# Designing a minibinder against a putative NUDIX hydrolase

The binder covered a largely hydrophobic helical stretch at the N-terminus of a putative NUDIX hydrolase from Pseudomonadota, along with part of its C-terminal loop. Aliphatic and aromatic side chains dominated this surface, with a few charges alongside.

Target sequence: MREDIPLLGRWIARVFQKYWRVARGLNLSVEACVIDEAGRTLMVQNESGSTWELPVGSVHNSENLETALRRVLREVAGIEVNAQPDLSFFYARGKNEQTGVYLVRHWRRVTALTTREVGFFPIQSLPPDTGAQTAERIRRSVEDRMAPEV

Starting 93-residue binder: MSLAERFKERLEEVADSPHFDQIVNVNQIVIAGLLPSDKERDEFEREFKAAKSSREKIDVVVKHLRKVIEDPEKAEIMEDLVEEFEEFLEELQ

Here is the predicted structure of the unmutated complex.
């Protein structure tokens, strides 16, 4: 029964990936709420070094959402996901983009060579310029133990 | 059997599942997004919200699937999605 939640998440991801890409012609991306054992969330700096954001990246035509998530986290944050990640929900990121938000609790650092500076922040003490919507998505991902919201 | 009848059977198989509400909601959202007009989508959403039992929800969703698949391109999309649904149900067992 509890093992059914990951299967449900995988199915939902496959359904909405096909629906949005094929039926709606939308771009897809993945965003990650990566949590360490101390309950801190992983963030990356933007290129100007002025703000912190969640790791995010586009889903390529040849990959599913989970594959994209693993690629983005390795490239942007230097981490590898050790288990099936938990799809939490989708949100619209601009006019033509749908983003799947994943909760990642089982991971390891595999390289320090990343394109962005990486930091870990307590959820209660996020960087000052973290947008309210980003903070809400983090809170929603961490508190939600139910199947993905759509 | 027809695509709509196949889909109905699959939903009936999970009518008593603790996951039924999420399963039927996913299918409802996709089918609503494929209806040809805002008017038809609003009607579907109103009927679905009014449905009280799993059987009523299944009947509403299947009714509107039949409208969607009158368009051959959307029928092809739904064939793929029903196959994904069938694979998921097989894994659930």
């Amino acid at each position: 029964m509890r093992e059914d939640i990951p299967l449900l998440g995988r199915w939902i991801a496959r359904v909405f990936q096909k629906y949005w890409r094929v039926a709606r012609g939308l771009n897809l991306s993945v965003e990650a709420c990566v949590i360490d054992e101390a309950g801190r969330t992983l963030m990356v700096q933007n290129e100007s070094g002025s703000t912190w954001e969640l790791p995010v990246g586009s889903v390529h035509n040849s990959e599913n959402l989970e594959t994209a998530l693993r690629r983005v986290l390795r490239e942007v944050a230097g981490i590898e996901v050790n288990a099936q990640p938990d799809l939490s929900f989708f949100y619209a990121r601009g006019k033509n983009e749908q983003t799947g938000v994943y909760l990642v609790r089982h991971w390891r650092r595999v390289t320090a060579l990343t394109t962005r500076e990486v930091g870990f922040f307590p959820i209660q003490s996020l960087p000052p310029d973290t947008g309210a919507q980003t903070a809400e998505r983090i809170r929603r991902s961490v508190e939600d133990r139910m199947a993905p919201e759509v | 059997m027809s695509l709509a009848e196949r889909f109905k059977e699959r939903l009936e198989e999970v009518a008593d599942s603790p996951h039924f509400d999420q399963i039927v909601n996913v299918n409802q959202i996709v089918i609503a997004g494929l209806l040809p007009s805002d008017k038809e989508r609003d009607e579907f959403e109103r009927e679905f919200k009014a449905a009280k039992s799993s059987r009523e929800k299944i009947d509403v969703v299947v009714k509107h699937l039949r409208k969607v698949i009158e368009d051959p391109e959307k029928a092809e999309i739904m064939e793929d999605l029903v196959e994904e649904f069938e694979e998921f149900l097989e894994e659930l067992q």

Binder helix 2 lay against target L8, W11, I12, V15, F16 and Y19 and reached A147, P148 and V150 in the loop. Helix 5 ran alongside, from target D4 and L7 past R14 and K18 to V22 and A23.

All structures and binding effects here were computed, and however plausible, none was measured. Each step mutated the parent sequence, meaning the best binder up to that point.

## Step 1: F88I and E91W

F88I with E91W was predicted to destabilize the complex severely. In helix 5, F88 had spanned target L7, L8 and W11, whereas isoleucine reached only W11. Tryptophan at 91 touched L7, as glutamate had. The binder shifted, bringing its R41 near the like-charged target R24. Losing the broad ring plausibly hurt, though neither mutation was tested alone.

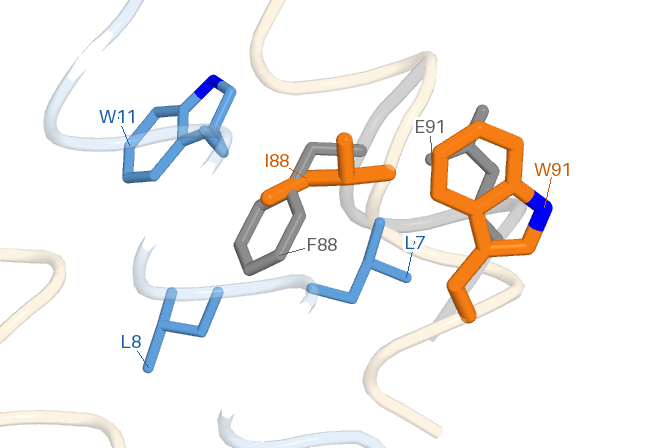
F88I and E91W near target L7, L8 and W11, with the old binder overlaid on the new pose; old side chains are gray, new ones orange and target residues blue. In every panel, a dashed line is a polar contact in that particular model; the text follows the consensus of the predictions, so the two can differ.

## Step 2: V30L, G33M and F88Y

Together, V30L, G33M and F88Y came out far behind in the prediction. In helix 2, residue 30 moved from target Y19 to V15 and F16, and methionine at 33 reached F16, W20, A23 and L26, where glycine had only grazed Y19. Tyrosine at 88 kept the phenylalanine's partners. The pose changed and binder V26 lost target V15 and F16, suggesting that the added bulk displaced existing packing.

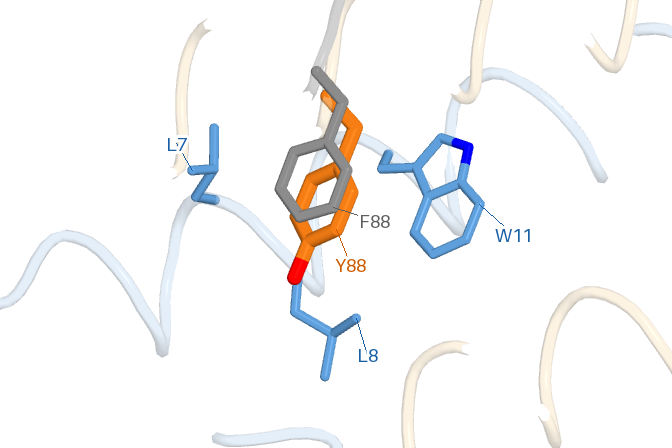
F88Y beside target L7, L8 and W11, with the old binder overlaid on the new pose.

## Step 3: I23L, V26A and E84A

The prediction put I23L, V26A and E84A far behind, with no reliable binding arrangement. In the parent, binder I23 had touched target W11, V26 had nestled among W11, I12, V15, F16 and V150, and E84 had formed a salt bridge with R14. Alanine probably underfilled the central hydrophobic site, and at 84 it could not pair with arginine.

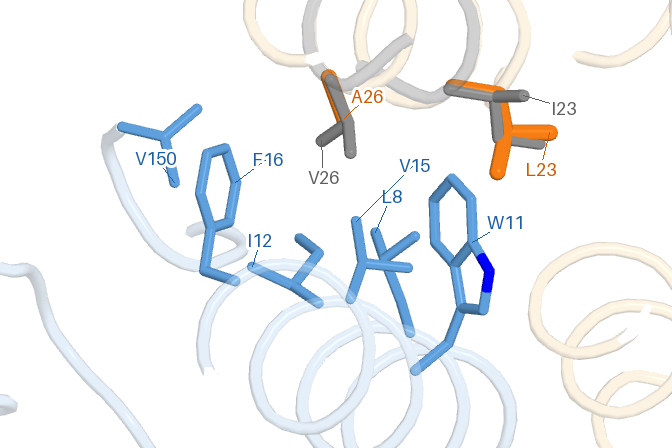
V26A and I23L overlaid on the parent pose, near target L8, W11, I12, V15, F16 and V150.

## Step 4: Q22Y, V26E and V30W

Q22Y, V26E and V30W were predicted to destabilize the complex greatly, and the binder's placement became uncertain. Binder Q22 had contacted target L8 and A147 and hydrogen-bonded to the P148 backbone, while V30 had rested on Y19. Burying a carboxylate at 26 would be costly, and the large rings may also have crowded helix 2.

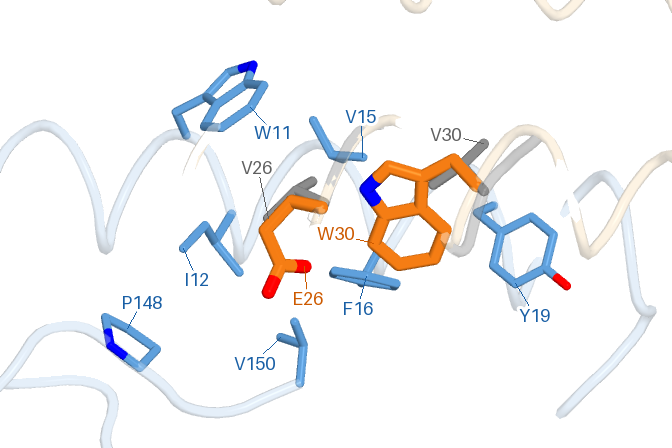
V26E and V30W overlaid on the parent pose, near target W11, V15, F16, Y19 and V150.

## Step 5: H19Y and E91Y

H19Y with E91Y came out ahead in the prediction and became the parent sequence. At the start of helix 2, histidine had touched and hydrogen-bonded to target D4. Tyrosine packed against D4, I5, L8 and M146 and hydrogen-bonded to the M1 backbone instead. Residue 91 stayed on target L7, now offering an uncharged ring. Both changes plausibly suited these nonpolar neighbors, but their shares could not be separated.

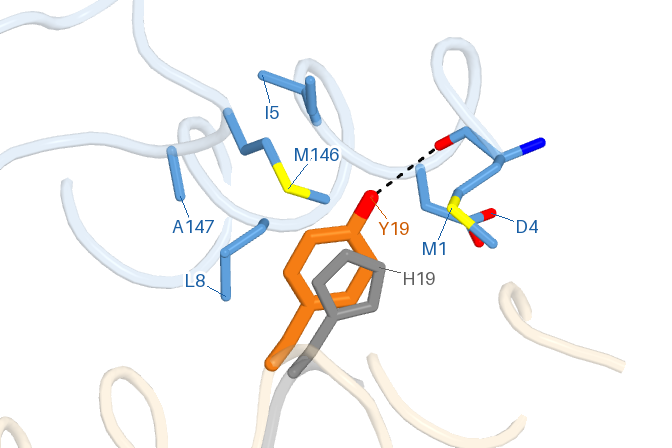
H19Y among target M1, D4, I5, L8, M146 and A147.

## Step 6: L81E and L92Q

A large predicted destabilization followed L81E and L92Q in helix 5. Leucine at 81 had packed against target V15 and K18. Glutamate gave up V15, gaining a salt bridge to K18 and a hydrogen bond to target Y19. Glutamine at 92 largely lost the leucine's contact with D4. Binder Y19 also lost target D4 and L8, and V26 lost F16, so the new polar bonds apparently did not repay the lost packing.

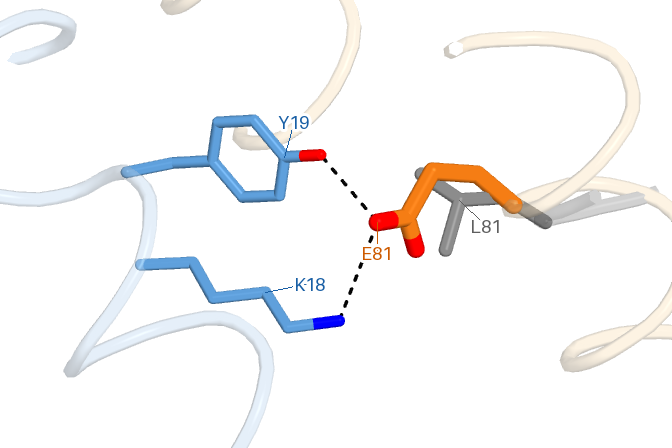
L81E near target K18 and Y19, with the old binder overlaid on the new pose.

## Step 7: Q22T, F85S and L92K

The combination of Q22T, F85S and L92K was predicted to stabilize the complex, and all three mutations were carried forward. Threonine at 22 kept target A147 but released L8, which binder I23 picked up. At 85, serine replaced ring packing on target W11 with a hydrogen bond. Lysine at 92 only brushed D4, which leucine had packed against. Smaller residues may have let the helices settle more closely, although no single mutation could be credited.

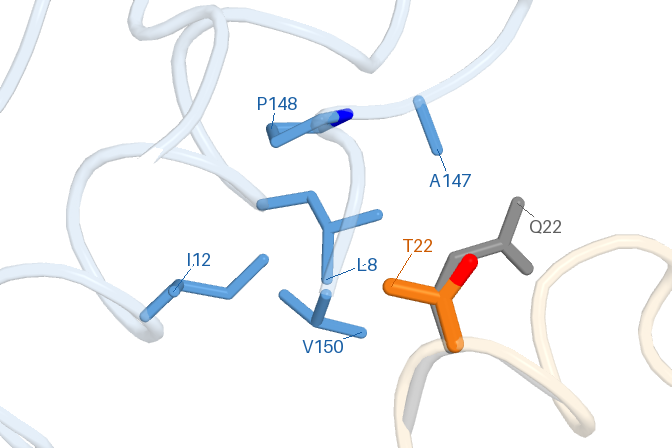
Q22T near target L8, I12, A147, P148 and V150.

## Step 8: P18S and L81M

With P18S and L81M, the design fell far behind in the prediction and lacked a dependable pose. P18, in the loop before helix 2, had touched target M146, and L81 had sat on V15 and K18. Both replacements were more flexible, which might have loosened the fit, but the contacts did not establish a cause.

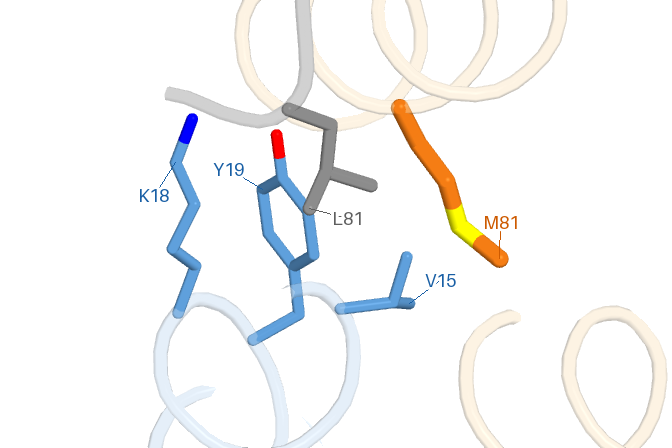
L81M beside target V15, K18 and Y19.

## Step 9: T22V and L81F

T22V plus L81F was predicted to be strongly destabilizing, leaving no trustworthy model of the complex. Valine kept the shape of the threonine that had touched target A147 but lacked its hydroxyl. Phenylalanine may have been too broad for the leucine's place against V15 and K18.

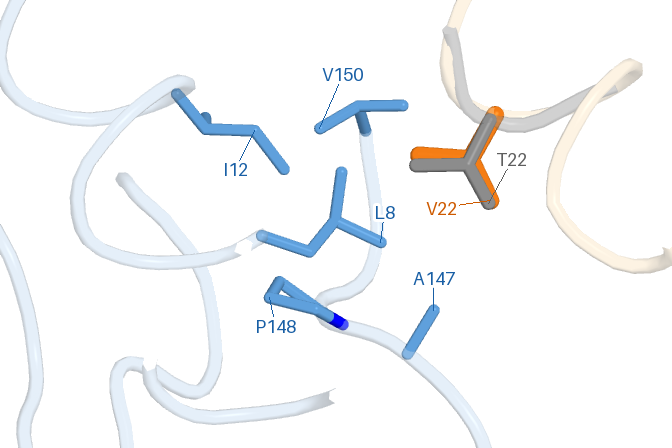
T22V overlaid on the parent pose, near target L8, A147 and P148.

## Step 10: L81W, E84Y and K92L

L81W, E84Y and K92L landed far behind in the prediction, without a convincing pose. Binder L81 and E84 had lain against target V15, K18 and R14, so bulky rings on adjacent turns could have obstructed helix 5. Residue 92, only marginally touching D4 in the parent, simply reverted to leucine.

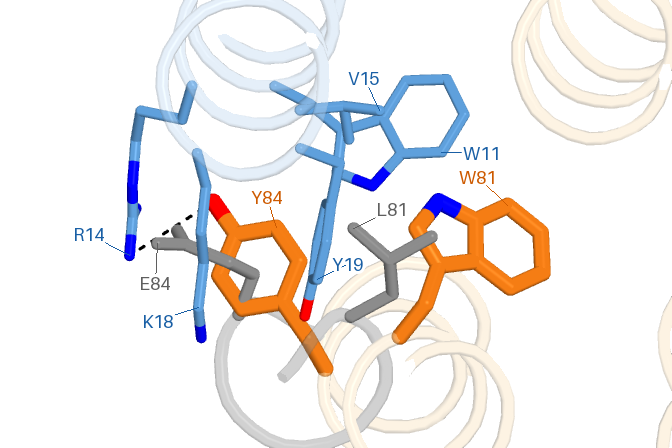
E84Y and L81W near target W11, R14, V15, K18 and Y19.

## Step 11: G33Q and L81F

Pairing G33Q with L81F was predicted to destabilize the complex sharply, and no clear docking emerged. Binder G33 had skimmed target Y19 and R24, where a longer side chain might have lacked room. L81F, at the V15 and K18 contact, had now fared badly with different companions, casting suspicion on it without isolating it.

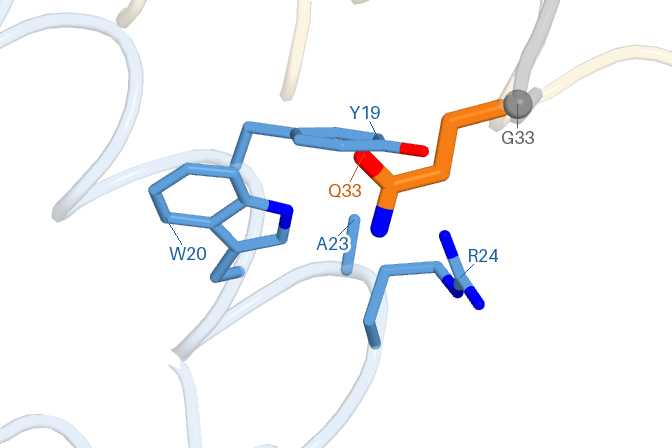
G33Q overlaid on the parent pose, near target Y19, W20, A23 and R24.

## Step 12: Y19R and E84Q

Y19R and E84Q came out far behind in the prediction, with the pose unresolved. Binder Y19 had packed against target D4, L8, M146 and A147. Arginine could in principle pair with D4, but probably matched the nonpolar neighbors poorly. Glutamine at 84 also removed the negative charge beside target R14.

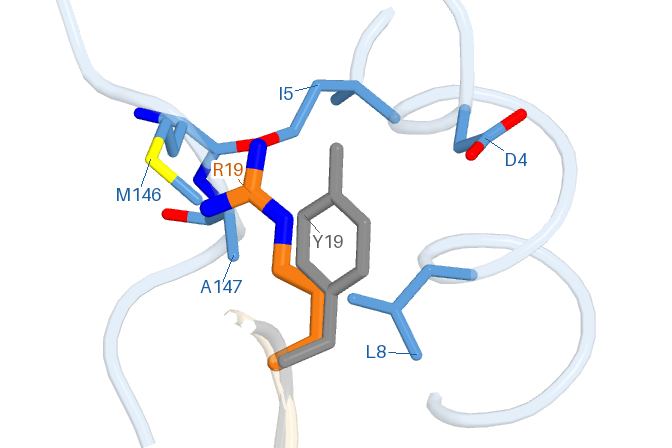
Y19R overlaid on the parent pose, near target D4, I5, L8, M146 and A147.

## Step 13: I23V, V26Q and L34M

The predicted complex was greatly destabilized by I23V, V26Q and L34M, and the binder could not be placed reliably. Binder I23 had covered target L8 and W11, and L34 had touched target Y19. Those substitutions stayed hydrophobic, making the polar amide at 26, aimed into the patch around W11 and F16, the likeliest problem.

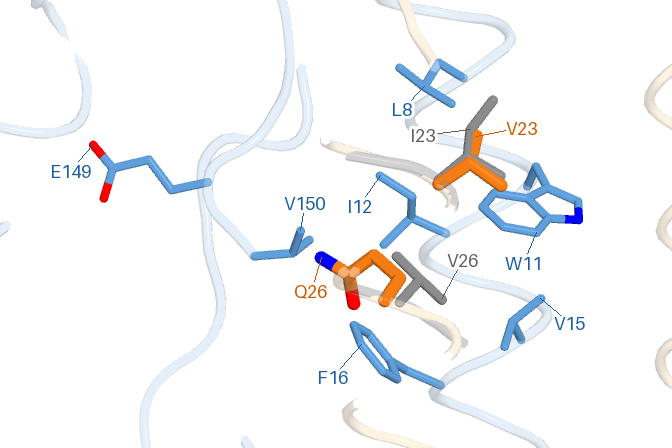
V26Q and I23V overlaid on the parent pose, near target L8, W11, I12, V15, F16 and V150.

## Step 14: P18K, V30Q and S85D

P18K, V30Q and S85D trailed far behind in the prediction and yielded no credible pose. In the parent, P18 had met target M146, V30 had packed against F16 and Y19, and S85 had hydrogen-bonded to W11. Each mutation put a charge or amide beside a largely nonpolar partner, where shedding water was probably expensive.

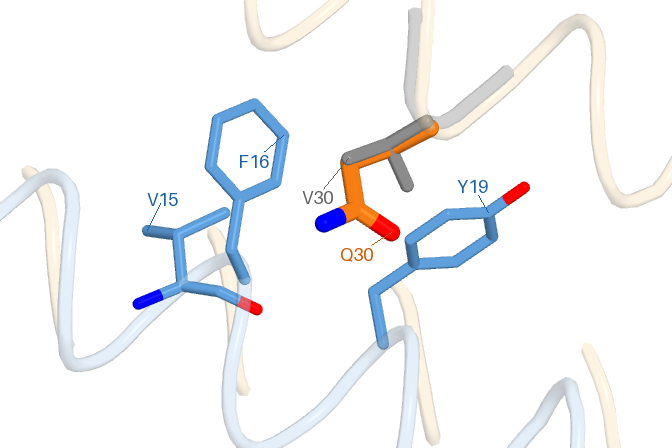
V30Q overlaid on the parent pose, near target V15, F16 and Y19.

## Step 15: Y19E, I29V and Y91A

Y19E, I29V and Y91A were predicted to destabilize the complex. Glutamate at 19 kept target L8, but lost M146 and A147 and sat near the negative D4. Shortening I29 in helix 2 preserved its contact with F16 but lost V150, while alanine at 91 still touched L7. Charge repulsion and a looser hold on the target's C-terminal loop were both plausible causes.

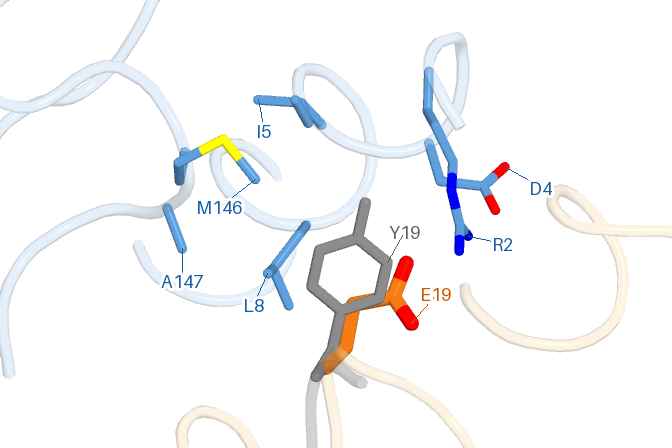
Y19E near target R2, D4, L8, M146 and A147.

## Step 16: T22Q, I29Y and F88L

The prediction placed T22Q, I29Y and F88L far behind. Glutamine at 22 lost target A147 and only grazed L8. Tyrosine at 29 added target Y19 and W20 to F16 and V150, but binder V30 lost F16. Leucine at 88 kept L7 while losing L8 and W11. Although binder E84 regained its salt bridge with R14, the thinner packing seemed to matter more.

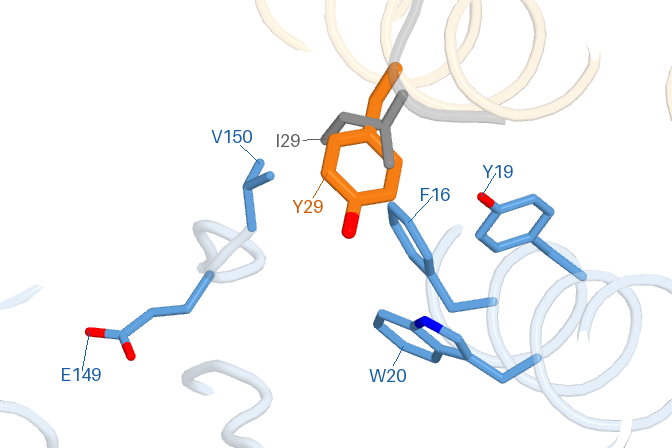
I29Y among target F16, Y19, W20, E149 and V150.

## Step 17: T22S and D80E

T22S with D80E came out behind in the prediction. Without threonine's methyl group, residue 22 went from packing on target A147 to merely skimming it and L8. In helix 5, the longer glutamate lost the salt bridge that D80 had made with target K18, and binder V30 again lost F16. Even these conservative swaps apparently disturbed the fit.

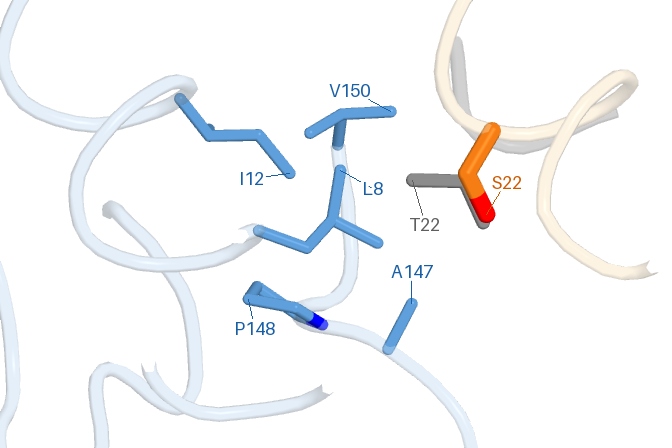
T22S near target L8, I12, A147, P148 and V150.

## What this target wanted from a binder

The best design came from step 7 and carried H19Y, Q22T, F85S, E91Y and L92K. It came out far ahead of the starting binder in the prediction, with a confidently modelled interface.

Final sequence: MSLAERFKERLEEVADSPYFDTIVNVNQIVIAGLLPSDKERDEFEREFKAAKSSREKIDVVVKHLRKVIEDPEKAEIMEDLVEESEEFLEYKQ

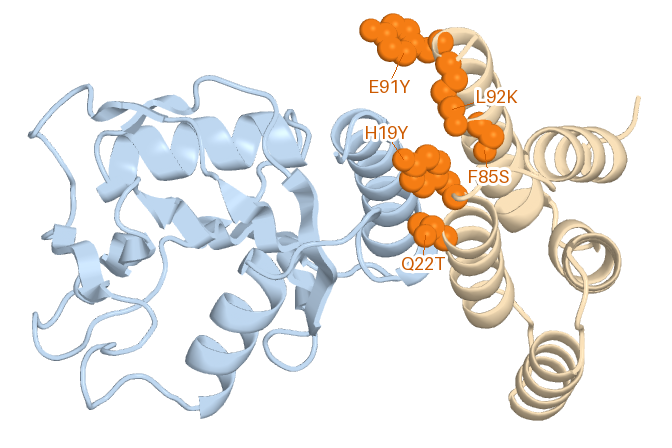
The final complex, with the target pale blue, the binder pale orange and side chains that differ from the start as orange spheres.

Because mutations came in groups, the preferences at each position remained inferences. On helix 2, the predictions favored compact hydrophobic residues: V26 among target W11, I12, V15, F16 and V150, supported by I23, I29, V30 and L34, with glycine at 33. Binder P18, aromatic Y19 and small, branched T22 covered target M146 and A147, with the tyrosine also reaching L8.

On helix 5, the predictions favored F88 across target L7, L8 and W11, leucine at 81 against V15 and K18, and I77 against V22 and A23. The best design also had tyrosine at 91 on L7, serine at 85 hydrogen-bonded to W11, and acidic D80 and E84 beside target K18 and R14.

The changes to avoid, going by these predictions, were polar or undersized residues at 26, charges at 19, extra bulk at 30 and 33, aliphatic replacements for F88, and any of the tested substitutes for L81. New contacts tended to disappoint when they came at the expense of the central hydrophobic packing.